User: The target is an XRE family transcriptional regulator from Beijerinckiaceae.

Target sequence: MTAEQLRAARAMLRMEQSALAAASGVSVETVKRLERMQGHLSETRVATIKALRDALEAAGVEFLGENGGGVGVRLKVRSEAVADLTRRIEALQADMTPEPSNEKPSPRKAMKQLRRARDQNELTDLKNRRATSRREASK

Starting nanobody, numbered sequentially along the chain: DVQLQESGGGLVQAGGSLRLSCAASGSISRFVIMGWWRQAPGKEREFVARIIDSDDILLADSVKGRFTISIDSAENTLALQMNRLKPEDTAVYYCFAARRRIYWGQGTQVTVSS

Co-folded model of the target and the binder:
């Protein structure tokens, strides 16, 4: 990652340096120092670079040049499908029955286990569909 | 205009547990990134944990395996479950929320006695 990519990614998100620092677990002074640099951030710890990159990618940018293309950044396209799937995932997580423990075997326990298994499968499906939609939106 | 309010702090013995909550004015879903920093007496603020999109979690190495971060959309809160607390976890804990700007809570005191 280059200092130019770091500056461009944050600018594209219209994100303040303090917000990026908080999200990355690095100091604001570190973000400011790295953004005053030029070219590849080769003397910066790999963990610091990964933390900044992960936060920016999760916030909606994609870094270019890792597969032989030109160096740059672009915005991921968030779709209505991704927003809808996120809402559905959050609703399901809030509604999921806790796994019973220390409860004796019973028809009621068996029904709770079946509902939990169904909910876990649905959660996995929704997350996979969201990941697919995120990849499709980035094309 | 965004207000964050922490709760759940207090005094606990070493080895104990606390659950911190952070409530936001308006819908918590408008924030992409939420998390916690802490400040011990005489020290600078230290990163604790953050969550992105309700499922991308980063924890500081010092709290991995002991702390869990989550979003409860139904209660419109961010939570930090703190287990196996140590005296070095004593600090004021601040929640934050971000999309473009960062917003901070007022802080809640956590004190872990030996």

Nothing here is measured: the structures and all effects on binding are a model's predictions.

Rate the binder mutant with F to V at position 96 and I to L at position 102: helps, hurts, or neutral?

Advisor: Neutral, by prediction, so the starting design remains the running best. Both positions are in CDR3. F96 rests against the target's A22 and A23, whereas the shorter valine finds no lasting contact. L102 keeps the target's S18 and A22 but loses A19. The binder shifts, and its W37 and W104 lose contacts too. These losses don't explain the even result.

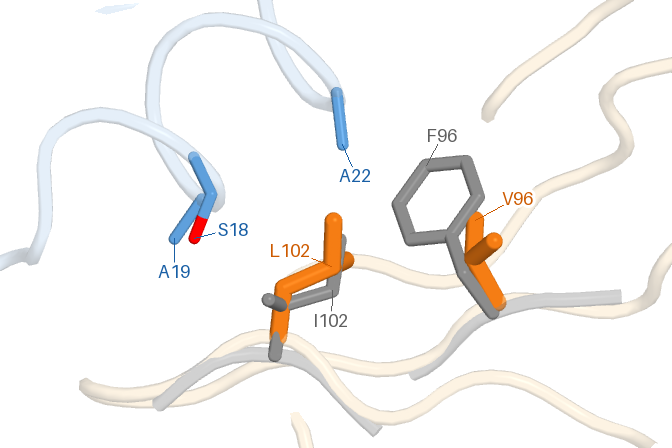
The changes at binder positions 96 and 102 near target S18, A19 and A22, with old side chains gray, new ones orange and target residues blue. The close-ups each come from a single predicted structure, whose polar contacts are dashed; some don't hold up in repeat predictions, and the text doesn't count them.

User: Say what R to V at position 99 with I to F at position 102 does to the interaction.

Advisor: It is predicted to loosen it greatly. R99 only grazes the target's M15, while I102 lies against target S18, A19 and A22. The mutant has no reliable placement. A phenyl ring may be too bulky against that helix, but either change could be responsible.

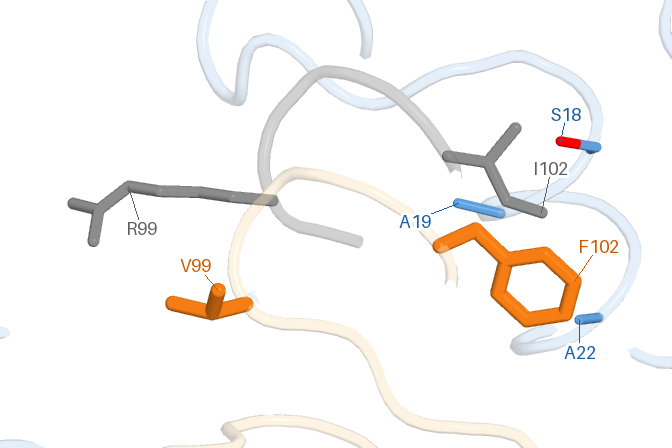
R to V at 99 and I to F at 102, with target S18, A19 and A22.

User: Predict the effect on complex formation of R to Y at position 50 with D to G at position 56.

Advisor: Complex formation is predicted to be strongly disfavoured. In CDR2, R50 lies against the target's A23 and hydrogen-bonds to its backbone, while D56 just brushes target A58. The model cannot place the mutant with confidence. Losing the arginine's bond is the likelier cause, though this pair cannot establish that.

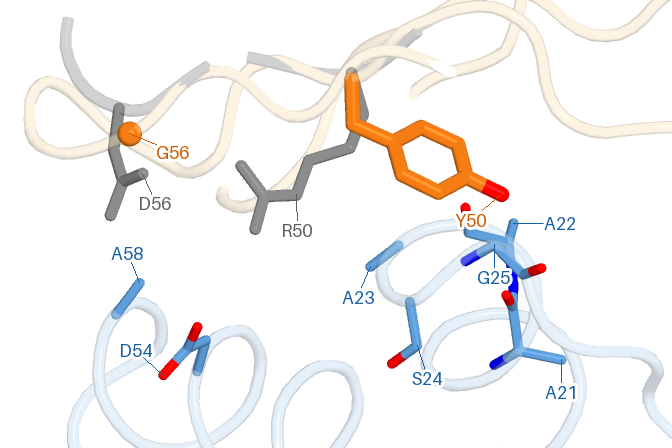
R to Y at 50 and D to G at 56, overlaid on the earlier pose near target A23 and A58.

User: I need a binder at least as good as the running best. Does S to G at position 54 with I to V at position 102 clear that bar?

Advisor: Yes, it is predicted to surpass it, and both changes are carried forward. Glycine gives up the hydrogen bond from S54 to the target's E90. As the binder shifts, V102 keeps target S18 and A19 but leaves A22. Glycine may let CDR2 relax, or valine may fit the helix more comfortably, but neither can be credited alone.

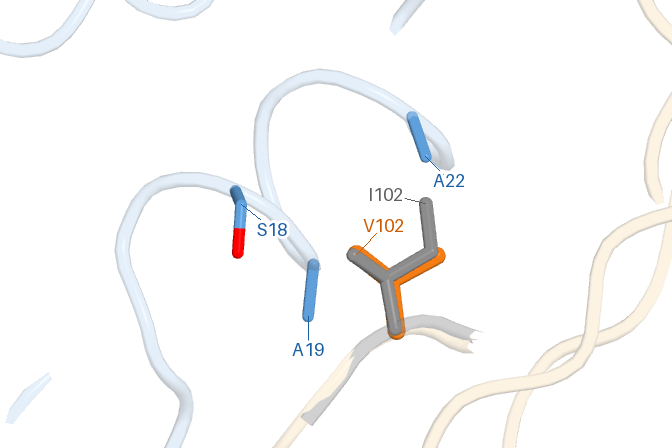
I to V at 102, with target S18, A19 and A22.

User: Relative to the running best, would R to N at position 50 with D to N at position 55 be expected to raise or lower binding?

Advisor: Lower it sharply, most likely. N50 still hydrogen-bonds to the backbone of target A23 but no longer nestles against that residue. Position 55 loses a faint touch on target R134, and the binder's I52 slips off target A55. The bond alone may be insufficient without arginine's long side chain.

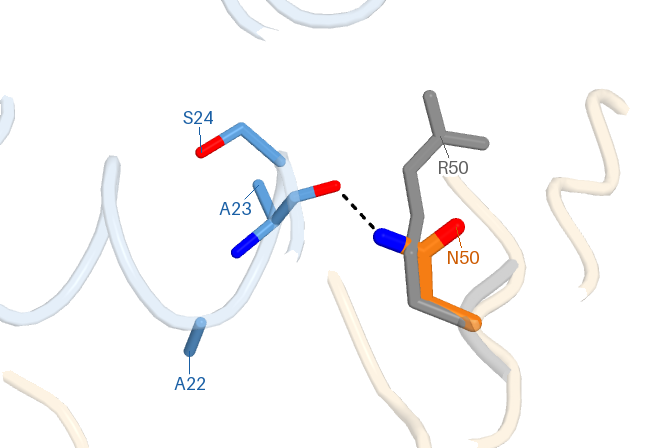
R to N at 50, with target A22, A23 and S24.

User: Rate R to Y at position 50 on its own.

Advisor: It hurts badly in the prediction, with no dependable pose to replace arginine's hold on target A23. This change is therefore damaging without any change at 56. A rigid ring probably cannot reproduce the way a flexible arginine lies along the alanine and reaches its backbone.

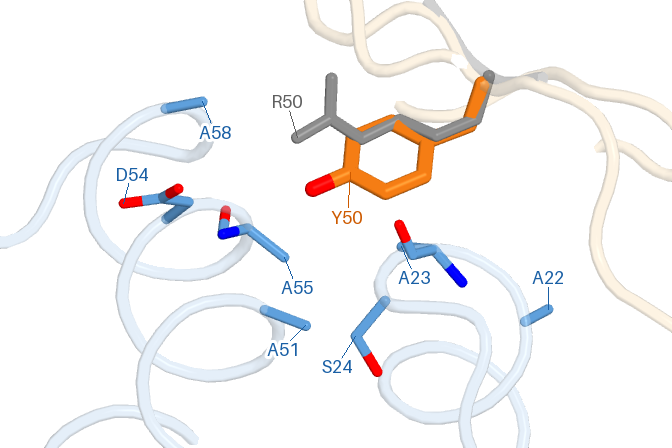
R to Y at 50, overlaid on the earlier pose near target A22, A23 and S24.

User: What does D to G at position 56 with F to W at position 96 do to the interaction?

Advisor: It loosens it considerably, the model predicts. D56 sits against the target's A58 in the running best, and glycine loses that contact. W96 reaches target A22 and A23, where F96 reaches only A22, and the binder moves. The larger ring may displace it, or glycine may unsettle CDR2.

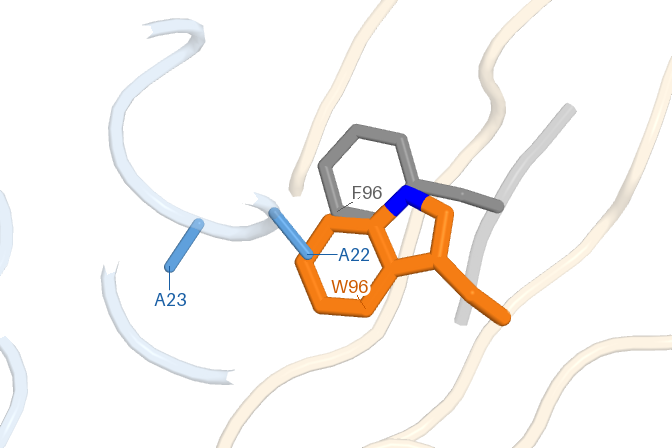
F to W at 96, with target A22 and A23.

User: How does V to T at position 102 affect complex formation?

Advisor: It is predicted to be disfavoured. Valine makes nonpolar contact with the target's S18 and A19, while threonine hydrogen-bonds to their backbone in a shifted pose. The two are similar in shape, so polarity is the likely problem. A helix backbone is largely hydrogen-bonded already, and new bonds may not repay the cost of stripping water from a hydroxyl.

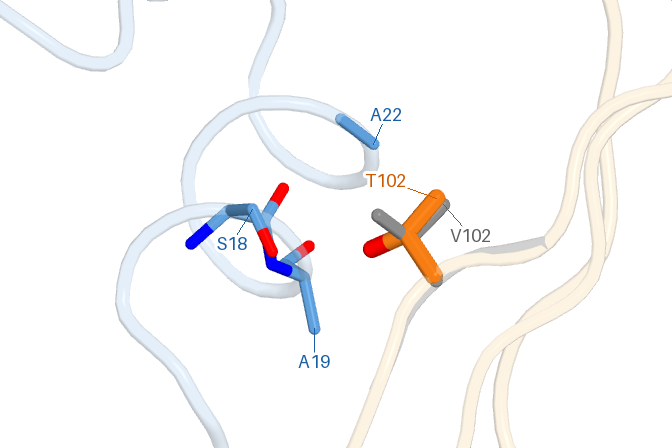
V to T at 102, with target S18, A19 and A22.

User: Does F to P at position 96 at least match the running best?

Advisor: No, it is predicted to fall far short. Proline hardly reaches target A22, which phenylalanine covers. The binder's W37 also loses its hydrogen bond to the A22 backbone, W104 leaves A22, and V102 leaves target A19. The ring seems to support its neighbours, and proline may also distort the strand leading into CDR3.

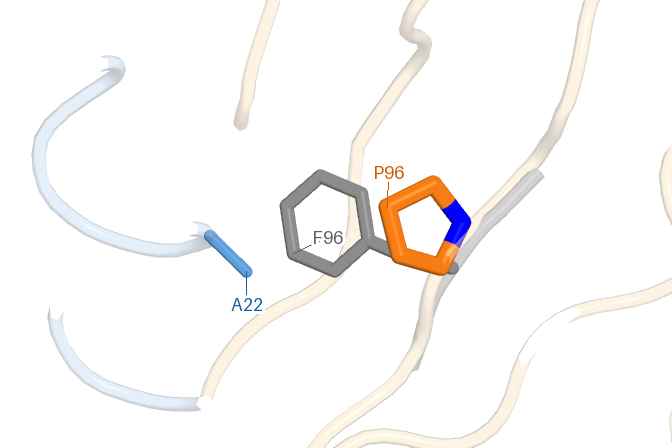
F to P at 96, with target A22.

User: Would I to L at position 52 with R to G at position 101 be expected to raise or lower binding?

Advisor: Lower it, most likely. I52 spans the target's A55 and A58, but leucine, branched differently, keeps only A58. R101 lies against target E16, whereas glycine merely skims E16 and A19. Both changes thin the interface, and their shares cannot be separated.

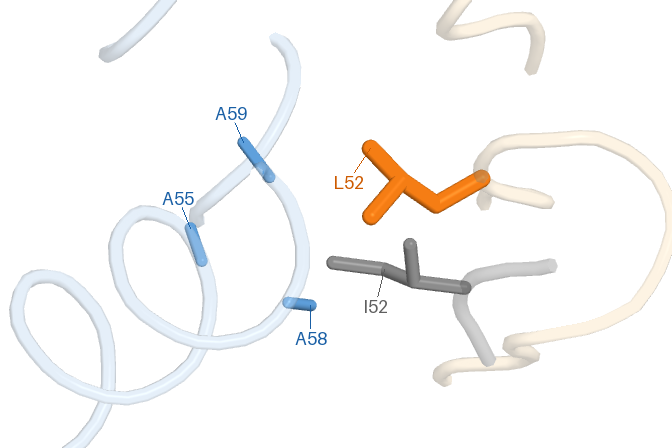
I to L at 52, with target A55, A58 and A59.

User: Rate D to K at position 53 with F to R at position 96.

Advisor: The pair is predicted to hurt severely. Neither residue at 53 holds a steady contact in this comparison. R96 abandons target A22 for a salt bridge and a backbone hydrogen bond with target D95, and the binder docks differently. A charge probably suits the alanine patch poorly, though the lysine may contribute.

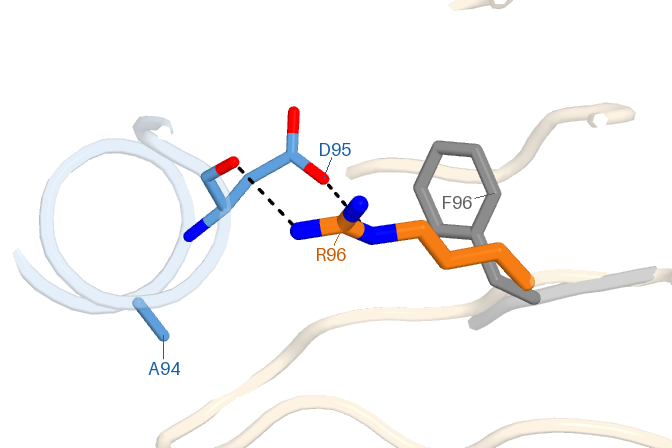
F to R at 96, with target A94 and D95.

User: Say what I to M at position 33 with R to Q at position 50 does to the interaction.

Advisor: The model predicts a far looser interaction and finds no convincing pose. I33, in CDR1, touches the target's M15 and A23, so both changes disturb the binder's hold on A23. Glutamine is shorter than arginine and uncharged, and the result fits the other replacements at 50. Methionine's own effect is unknown.

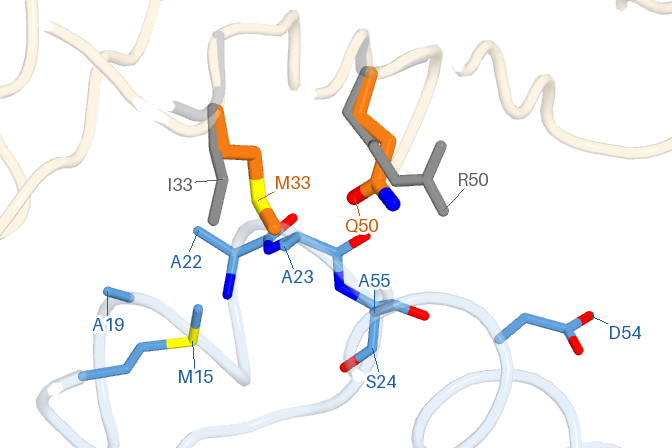
I to M at 33 and R to Q at 50, overlaid on the earlier pose near target M15 and A23.

User: Predict the effect of F to V at position 96 alone on complex formation.

Advisor: Complex formation is predicted to be disfavoured. Valine scarcely reaches target A22, and the same neighbouring contacts from binder W37, V102 and W104 disappear as with proline. That suggests the missing ring matters in both cases. The earlier neutral mutant containing this valine differs at 54 and 102, so its tolerance may depend on that setting.

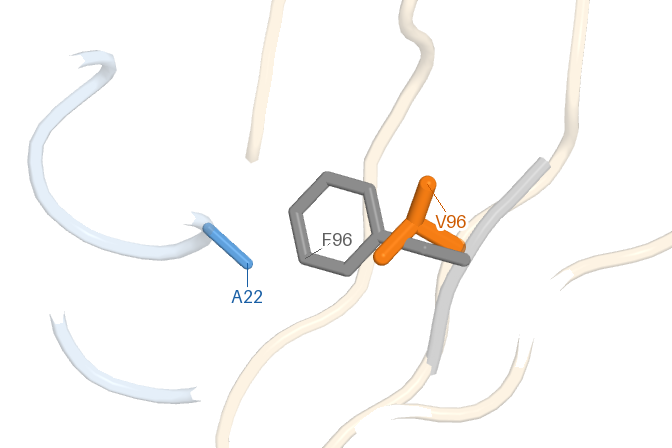
F to V at 96, with target A22.

User: Is R to F at position 100 at least as good as the running best?

Advisor: Yes, it is predicted to be better, and it becomes the running best. Both residues at this CDR3 position lie against the target's R14 and form a backbone-to-backbone hydrogen bond with target E16. Phenylalanine keeps these contacts as the pose shifts. It probably helps by removing a positive charge beside R14 and offering a ring, a good partner for arginine.

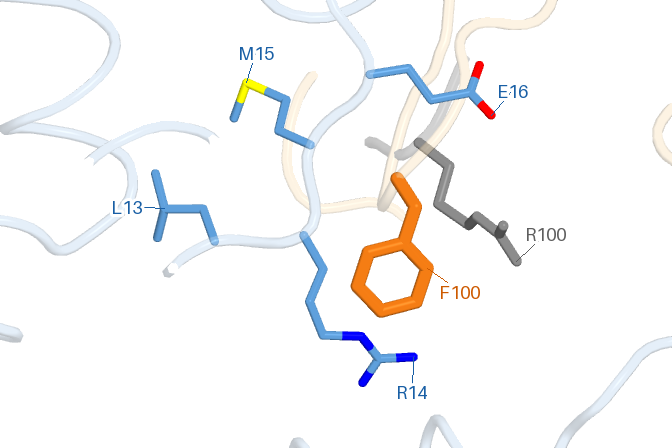
R to F at 100, with target L13, R14, M15 and E16.

User: Would F to R at position 31 with D to S at position 56 be expected to raise or lower binding?

Advisor: Neither; binding would likely stay about the same, so neither change is kept. Position 31 trades a backbone hydrogen bond to target K127 for a like charge near target R78, and S56 lets go of target A58. The binder tightens around target A19, A22 and A23 through A98, V102 and F96, while its I33, R50 and I52 lose contacts. Gains and losses may cancel.

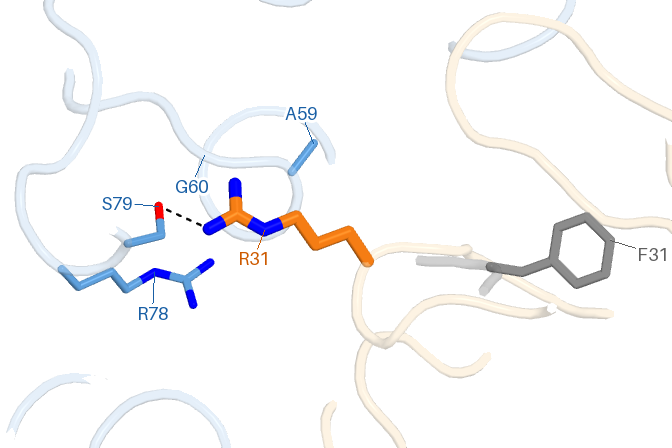
F to R at 31, with target A59, G60, R78 and S79.

User: Rate R to W at position 50.

Advisor: It hurts heavily, by prediction. Arginine's contact and backbone bond with target A23 give way to no trustworthy pose. Tryptophan can donate a hydrogen bond but, like tyrosine, probably has the wrong shape for this spot.

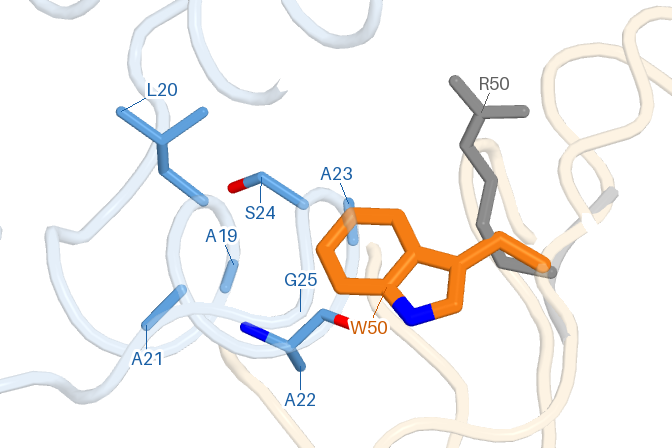
R to W at 50, overlaid on the earlier pose near target A22, A23 and S24.

User: What does D to N at position 53 do to the interaction?

Advisor: It is predicted to tighten it, and the change is kept. In the running best, D53 forms salt bridges with the target's R130 and R134. N53 instead hydrogen-bonds to the backbone of target A58, and the shifted binder adds V32 against target A59 and F96 against target A23. The amide can donate a bond that aspartate cannot, which may draw CDR2 toward this helix. Aspartate's partners vary between poses, so its salt bridges may be worth little.

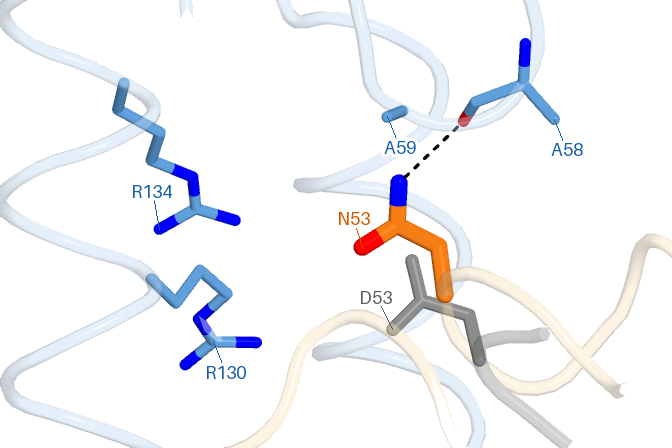
D to N at 53, with target A58, A59, R130 and R134.

User: Which design is best overall, and what does this target want?

Advisor: The best design is: DVQLQESGGGLVQAGGSLRLSCAASGSISRFVIMGWWRQAPGKEREFVARIINGDDILLADSVKGRFTISIDSAENTLALQMNRLKPEDTAVYYCFAARFRVYWGQGTQVTVSS

It carries D to N at 53, S to G at 54, R to F at 100 and I to V at 102. It is predicted to bind far better than the starting design, with a confidently modelled interface.

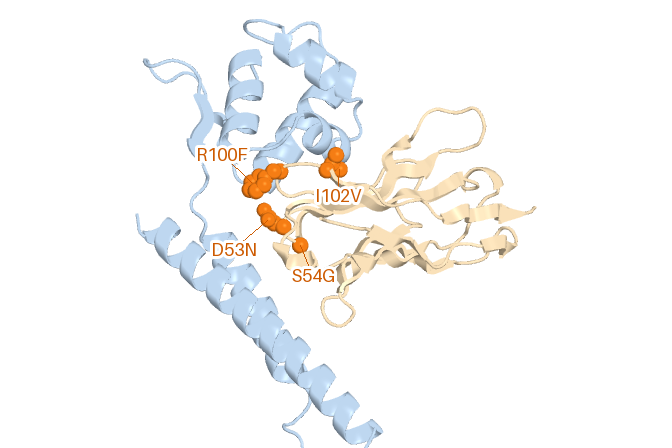
The final complex, with the target pale blue, the binder pale orange and the changed side chains as orange spheres.

The predictions favor a close, mostly nonpolar fit around the target's A22 and A23, supplied by binder I33, W37, F96 and W104, with F47 against neighbouring target G25. Hydrogen bonds to the target backbone, from binder W37, R50, N53 and F100, accompany that fit. Position 50 wants arginine, since every mutant replacing it fares far worse, and 96 is best left as phenylalanine.

Against target A55, A58 and A59, the predictions favor keeping binder I52, with a neutral amide at 53. On the CDR3 side they favor an uncharged ring at 100 beside target R14, keeping R101 against target E16, and a compact nonpolar residue at 102. They argue against rings at 50, small or charged residues at 96 and a hydroxyl at 102, and against assuming that an extra salt bridge or hydrogen bond means a better binder.